A methionine on a helix of the target, a bacterial response regulatory domain-containing protein, sits in the middle of the surface that this nanobody covers. A phenylalanine and a tryptophan lie beside it, and charged side chains border this nonpolar patch. Every structure and every effect on binding described here is predicted by computation, not measured.

Target sequence: MGTALVVEDSSTDMQIITSCLQQGGINVLVAHSGEEALAKISTQKPDVIILDIVLPGRSGFEVCRELKTAAETSNIPVVICSTKGGEMDKFWGMKQGADAYLAKPVDQNELVRTVKQLIRP

Starting nanobody: QLQLVESGGGLVQAGGSLRLSCTASGSVEIQGWFRQGPGKEREFVAVIDVDGGETYYVDSVKGRFTISRDNAKNTLYLQMNSLKSEDTAVYYCAAIRAESNSIEDYWGKGTRVTVSS

Computed backbone of the complex, before any changes:
Amino acid sequence: MGTALVVEDSSTDMQIITSCLQQGGINVLVAHSGEEALAKISTQKPDVIILDIVLPGRSGFEVCRELKTAAETSNIPVVICSTKGGEMDKFWGMKQGADAYLAKPVDQNELVRTVKQLIRP
Amino acid sequence: QLQLVESGGGLVQAGGSLRLSCTASGSVEIQGWFRQGPGKEREFVAVIDVDGGETYYVDSVKGRFTISRDNAKNTLYLQMNSLKSEDTAVYYCAAIRAESNSIEDYWGKGTRVTVSS
């Protein structure tokens, strides 16, 4: 059973994403900003990070780049989950190091499948 | 404010070729082409990473269209070969800027391509 850190500012979107993951048998940690996420990762490393682009302070693109450039976190898969589902937004997210990009509204089966594939060694 | 200026559209016979250009007024990280055909929604065509030159294309244009850049001229290109009537559309240049944390893309005004049978 894997653990996902969900980084999301919206309480509605947070509930949707966490409920999807929990129903898929995935343990969930939550953070409401990039800064909170980094603090939680330093104390407990998740198996995957689910990251919204629109966050208070630093954007999710910036957070993703930071996670992927630091030695301690660069091996943790990152799934971007965003209302911006266009192909250029996806391409840019993947260039920041994201391992997957999912458009909102989130399909539960797609989210769980994507996460389980990324947690697999 | 970033400006994107497309050119090179026109009327071309099916099976023909056309090259579109898009000059950007400032630095960009990612550029791409979108198109909107008659009665259709705007759709993605191709994208290029300015630094590494990595590209990605919609399946319907693979092998026929080539996206490229001249970084010295800050100009994006789309070489369109083996054109089909389905390629008739207004083609838009789009960009993501290096200094932006925005989730909004920058867009040109478009250039019309008409493929006649």

Residues are numbered sequentially along each chain, not by an antibody scheme. At the start, the target's Met88 is surrounded by the binder's Ile30, Phe34, Val47, Ala94 and Ile96, and Ile30 also reaches the target's Phe91 and Trp92. Each round edits the baseline, meaning the best design so far, and is judged against it.

## Round 1: A95L

A95L is strongly disfavored by the calculation. The binder's Ala95, at the base of CDR3, only grazes the target's Met88, and with leucine there the nanobody has no reliable predicted placement. Leucine is often a good partner for methionine, so the likelier problem is a lack of room. The starting design remains the baseline.

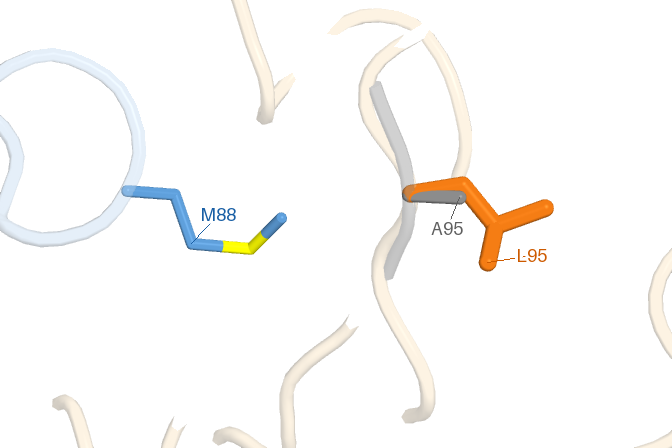
A95L near target Met88, overlaid on the earlier pose, with the old side chain gray, the new one orange and the target blue. Each close-up shows one of several predicted models, with close polar atoms joined by dashes; a bond that most other predictions lack is treated as absent in the text.

## Round 2: A95K

The calculation strongly disfavors A95K as well. Alanine's faint contact with the target's Met88 again gives way to a complex that cannot be modelled with confidence. Since a nonpolar and a charged replacement fare alike, size is the plausible common cause. Ala95 stays.

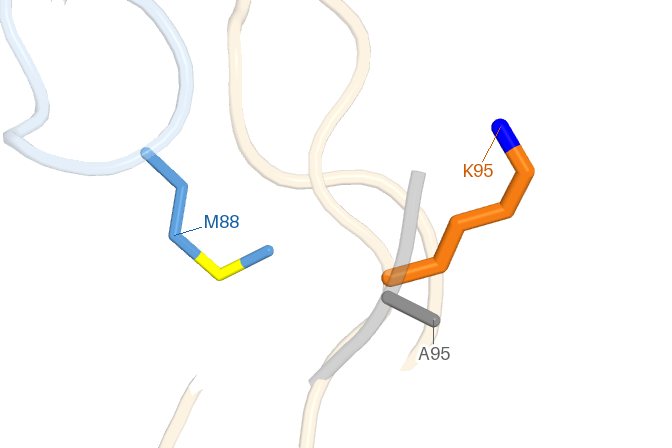
A95K near target Met88, overlaid on the earlier pose.

## Round 3: Q31Y/A94L/D105K

Together, Q31Y/A94L/D105K are strongly disfavored. In the baseline, the binder's Gln31 brushes the target's Met88, Ala94 rests against it, and Asp105 lies near the like-charged target Asp89. Lysine could in principle relieve that repulsion, but the other edits add bulk around the methionine. Crowding is only a guess, because the variant yields no trustworthy pose, and all three edits are dropped.

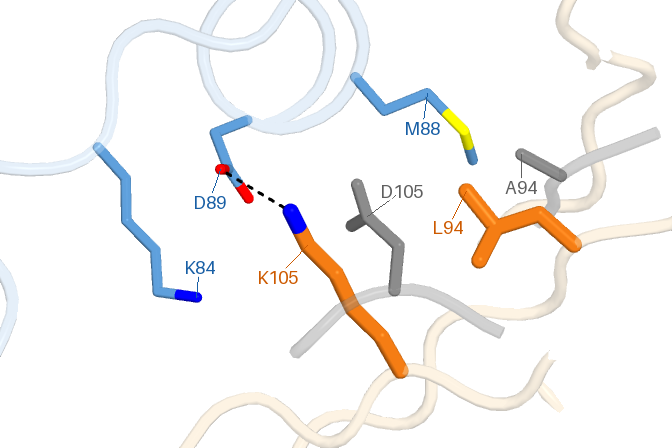
D105K and A94L with target Lys84, Met88 and Asp89.

## Round 4: I30R/V47I/Y56E

I30R/V47I/Y56E is disfavored by the calculation. All three original binder residues lie against the target's Phe91, with Ile30 and Val47 also meeting Met88. The new contacts are too uncertain to read. Placing arginine and glutamate against a nonpolar patch probably costs them their surrounding water, though no single edit can be blamed. The baseline holds.

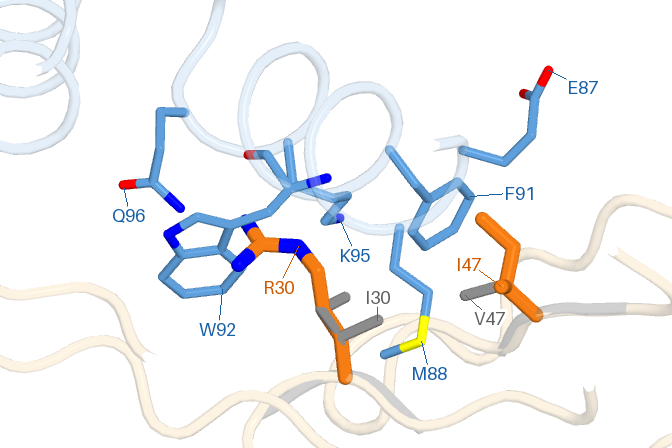
I30R and V47I overlaid on the earlier pose, with target residues including Met88, Phe91 and Trp92.

## Round 5: V28A/I30L/G52D

The calculation favors V28A/I30L/G52D, and all three edits enter the baseline. In the binder's CDR1, position 28 has no consistent target contact before or after, while Leu30 covers the target's Met88, Phe91 and Trp92 as isoleucine does. In CDR2, Asp52 forms a salt bridge with the target's Lys95, where glycine offers no lasting contact. Nearby, the binder's Asp49 leaves Phe91 but keeps its own bridge to Lys95. The added charge pair is an attractive explanation, although it is not tested alone.

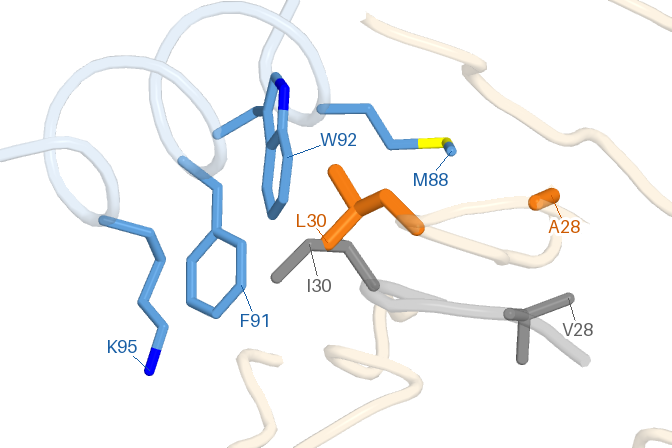
I30L and V28A with target Met88, Phe91, Trp92 and Lys95.

## Round 6: D52Y/A95W/A98V

D52Y/A95W/A98V is heavily disfavored and is set aside. It removes the binder aspartate paired with the target's Lys95, enlarges Ala98 where it sits against the target's Phe61 and Trp92, and puts tryptophan at position 95. No dependable pose emerges. The result fits the earlier intolerance of bulk at 95, but the other edits may contribute.

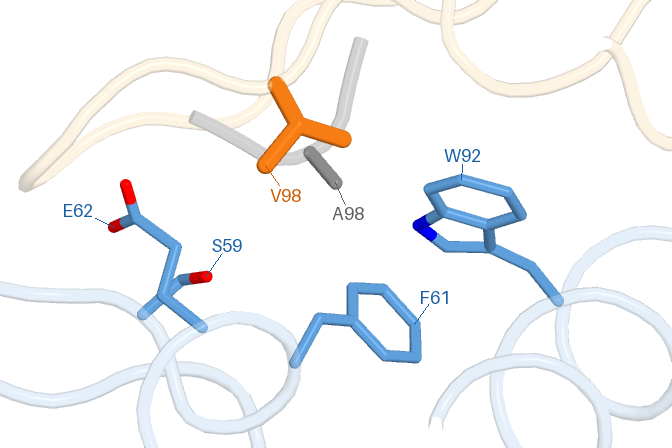
A98V overlaid on the earlier pose, with target Ser59, Phe61, Glu62 and Trp92.

## Round 7: N101I

The calculation is indifferent to N101I. The binder's Asn101, in CDR3, skims the target's Val54, Leu55 and Gly57, and isoleucine skims only Leu55. Neither side chain seems buried enough for its polarity to matter, so the baseline keeps asparagine.

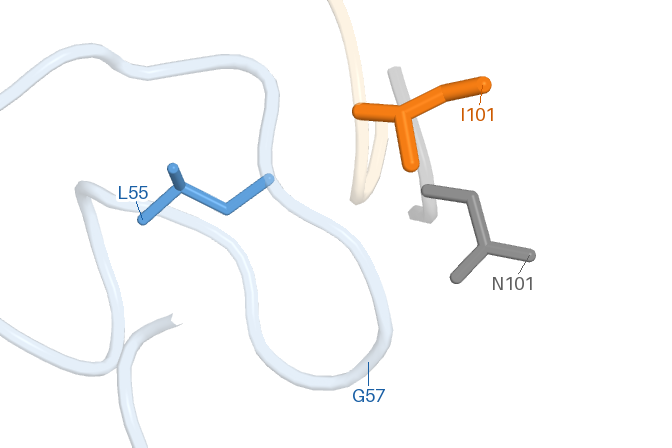
N101I with target Leu55 and Gly57.

## Round 8: I103D

I103D is neither favored nor disfavored. In this baseline the binder's Ile103 leans on the target's Ile53, Phe61 and Lys84, whereas aspartate makes only glancing contact with Val54, Thr83 and Lys84. Losing that packing might be expected to hurt, and the contacts do not explain why it does not. Ile103 is retained.

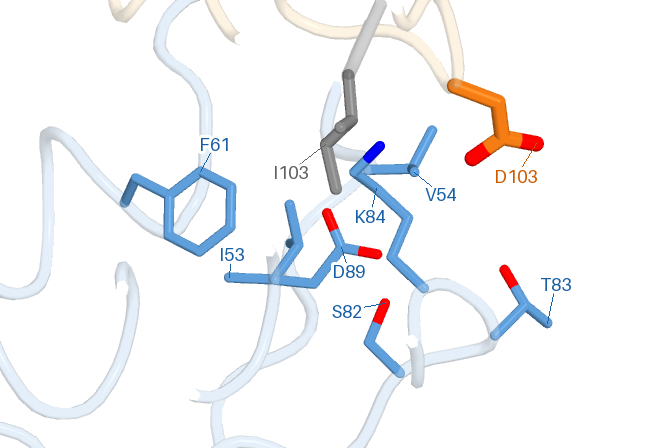
I103D with target residues including Ile53, Val54, Phe61 and Lys84.

## Round 9: D49Y/Y56M/A98Y

D49Y/Y56M/A98Y is sharply disfavored by the calculation. The binder gives up the Asp49 salt bridge to the target's Lys95 and the Tyr56 ring against Phe91, while a large ring replaces Ala98 beside the target's Phe61 and Trp92. The variant cannot be placed with any certainty. Lost charge pairing, lost aromatic packing and crowding are all possible causes, and none of the edits is kept.

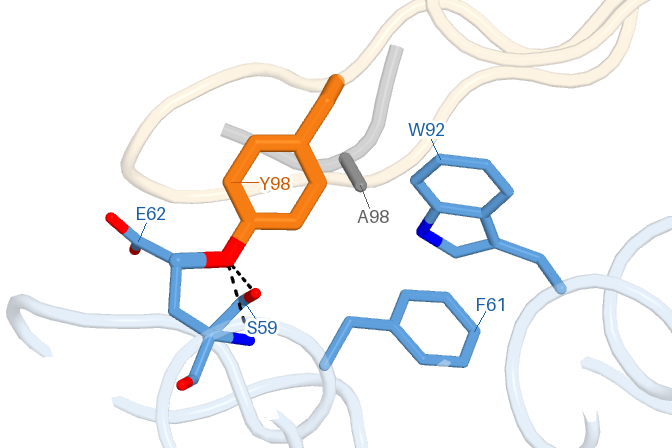
A98Y with target Ser59, Phe61, Glu62 and Trp92.

## Round 10: Q31M/I103V/D105Y

Q31M/I103V/D105Y comes out about level with the baseline. The binder's Met31, like glutamine, hardly reaches the target's Met88, and Val103 keeps contact with Phe61 while trading Ile53 and Lys84 for Ser59. The binder's Asp105 is both attracted to the target's Lys84 and close to the like-charged Asp89; tyrosine lies against both and hydrogen-bonds to Asp89. Losing an attraction and a repulsion together may roughly cancel. The baseline is unchanged.

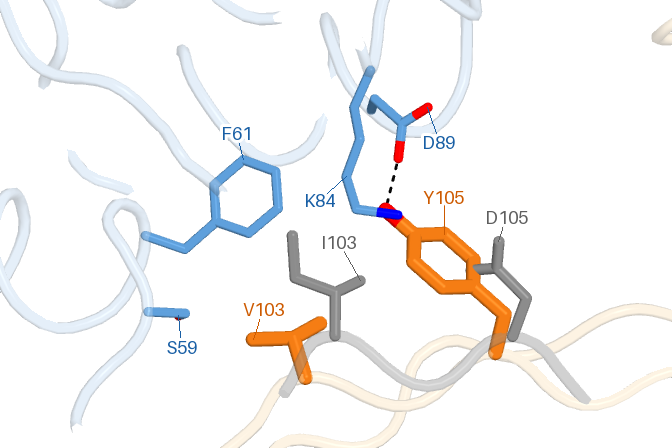
I103V and D105Y with target Ser59, Phe61, Lys84 and Asp89, the old binder overlaid on the new pose.

## Round 11: I96L/A98D/N101I

I96L/A98D/N101I is strongly favored by the calculation and becomes the baseline. The binder's Leu96 keeps isoleucine's contacts with the target's Met88 and Asp89 and also reaches Trp92. Asp98 gives up alanine's packing against the target's Phe61 but stays against Trp92, hydrogen-bonds to it and forms a salt bridge with Arg65. A short carboxylate suits this spot because it can accept a bond from the indole NH while pairing with arginine.

The binder's Ile101 merely brushes the target's Gly57. Since N101I alone is neutral in round 7, the gain probably comes from position 96, position 98 or both.

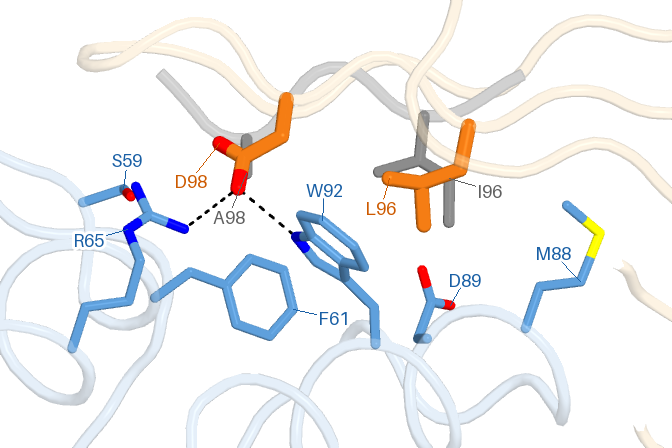
A98D and I96L with target residues including Arg65, Met88, Asp89 and Trp92.

## Round 12: E54D

E54D makes no appreciable difference to the calculation. Either acid at this binder CDR2 position rests on the target's Phe91 and pairs with Lys95. The flexible lysine can presumably accommodate a partner that is one carbon shorter. Glu54 stays.

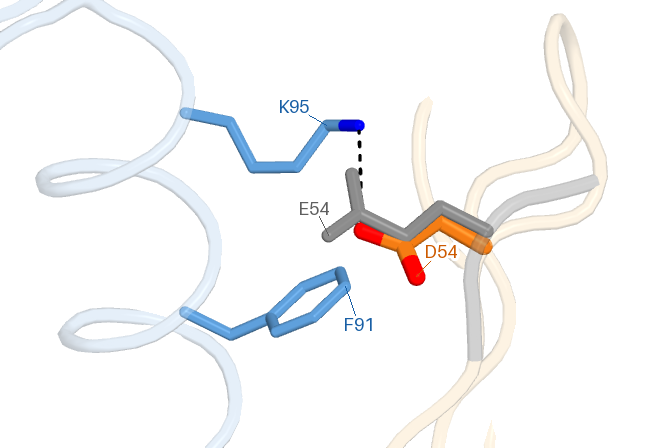
E54D with target Phe91 and Lys95.

## Round 13: L30A/Q31M/D98G

The calculation heavily disfavors L30A/Q31M/D98G. The binder's Ala30 still meets the target's Trp92 but falls short of Met88 and Phe91. Gly98 loses the links to the target's Arg65 and Trp92 and only grazes Ser59 and Glu62, while position 31 remains marginal.

The nanobody also shifts: its Leu96 leaves Met88, its Phe44 moves onto that methionine, and its Ile101 settles against the target's Ile53 and Val54. These new contacts apparently cannot make up for trimming two well-engaged side chains, whose separate costs are unknown. The edits are discarded.

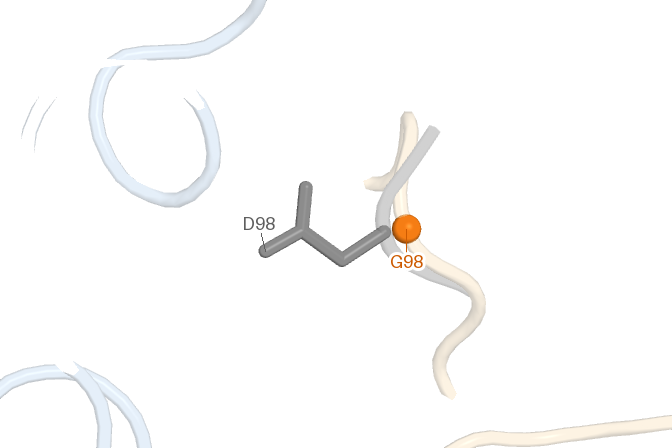
D98G, with the old binder overlaid on the new pose and no target residue near enough to draw.

## Round 14: G32E

G32E is strongly disfavored. The binder's Gly32 scarcely meets the target's Met88, whereas glutamate presses on it and hydrogen-bonds to its backbone. Elsewhere, the binder's Asp98 gains a hydrogen bond to the target's Ser59. However, the binder's Phe34 and Val47 both lose their packing against Met88. Glycine probably leaves the space that the methionine occupies, so filling it with a charged group displaces better partners. Gly32 is kept.

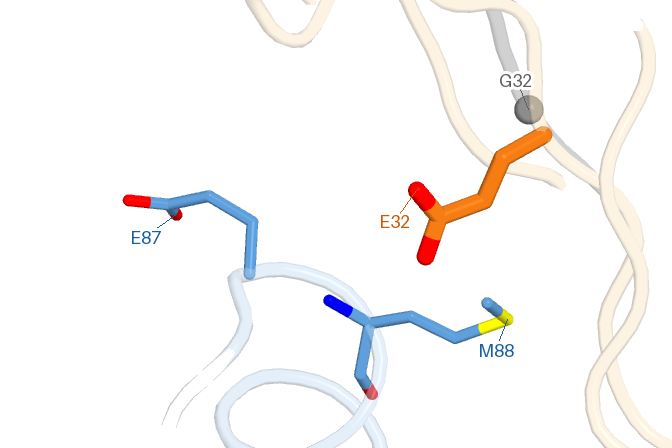
G32E with target Glu87 and Met88.

## Round 15: E29N

E29N is favored by the calculation and is carried forward. Glutamate and asparagine at this binder CDR1 position both lie against the target's Trp92, so the contacts do not explain the gain. A shorter, uncharged but still polar side chain may sit more comfortably beside the ring, or may better suit the shape of the loop.

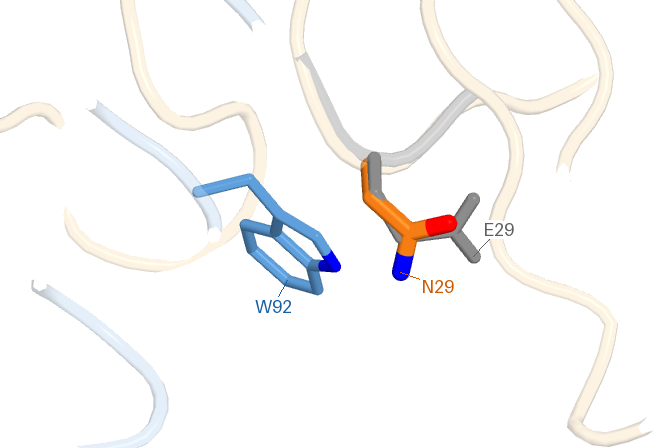
E29N with target Trp92.

## Round 16: I103V

With I103V, the calculation shows no clear preference. The binder's Val103 holds on to the target's Phe61 and Lys84 and loses only Ser59. Along with rounds 8 and 10, this suggests that position 103 touches the target without contributing much that depends on its side chain. The baseline keeps isoleucine.

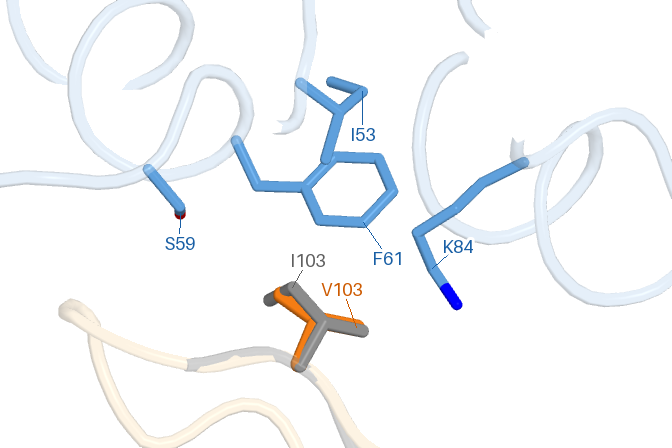
I103V with target Ile53, Ser59, Phe61 and Lys84.

## Round 17: N29M

N29M is strongly disfavored by the calculation. Methionine contacts the target's Trp92 as asparagine does, but the nanobody moves. Its Leu96 comes off the target's Met88, and its Asp98 loses the salt bridge to Arg65 and the hydrogen bond to Trp92. The binder's Glu99 takes over both, at the price of approaching the target's like-charged Glu62. Methionine is also uncharged, so charge removal alone seems insufficient at position 29; length or polarity probably matters too. Asn29 stays.

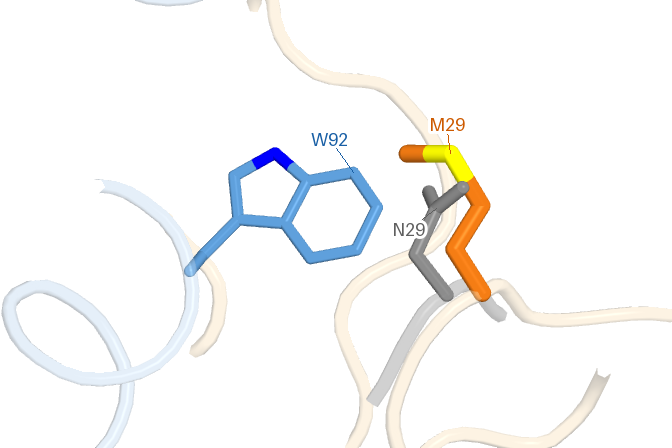
N29M with target Trp92.

## The resulting design

The best design overall is the baseline set in round 15, which carries V28A/E29N/I30L/G52D/I96L/A98D/N101I. The calculation strongly favors it over the starting nanobody, and its interface is predicted with confidence.

Final nanobody: QLQLVESGGGLVQAGGSLRLSCTASGSANLQGWFRQGPGKEREFVAVIDVDDGETYYVDSVKGRFTISRDNAKNTLYLQMNSLKSEDTAVYYCAALRDESISIEDYWGKGTRVTVSS

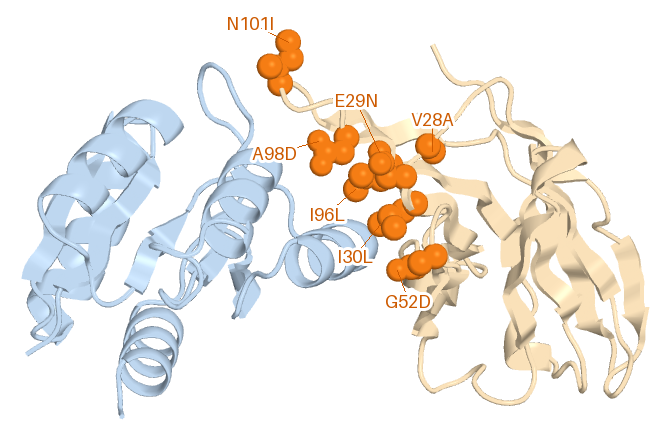
The whole final complex, with the target pale blue, the binder pale orange and the side chains that differ from the start as orange spheres.

## What this target wants

The predictions favor a nonpolar cradle for the target's Met88, Phe91 and Trp92. The binder supplies it with aliphatic side chains at Leu30, Val47 and Leu96 and aromatic ones at Phe34 and Tyr56. Beside Trp92, binder position 29 does better with compact, neutral asparagine than with glutamate or methionine.

Around this core, the favored designs set acids against the target's basic residues. The binder's Asp49, Asp52 and Glu54 gather at Lys95, with aspartate serving equally at 54, and Asp98 links Arg65 and Trp92. Support for the edits at 30, 52, 96 and 98 comes only from combinations. The binder's Ser100 adds modelled hydrogen bonds to the target's Ser59 and Glu62 but is never varied, while positions 101 and 103 tolerate the replacements tried.

The predictions argue most directly against enlarging the binder's Ala95, putting glutamate in place of Gly32, or using methionine at 29. Combined edits also caution against placing charges on the nonpolar patch, trimming positions 30 and 98, or replacing the acids around the target's Lys95 with aromatic rings. Above all, they favor keeping the packing around Met88 intact, even over edits that add new contacts.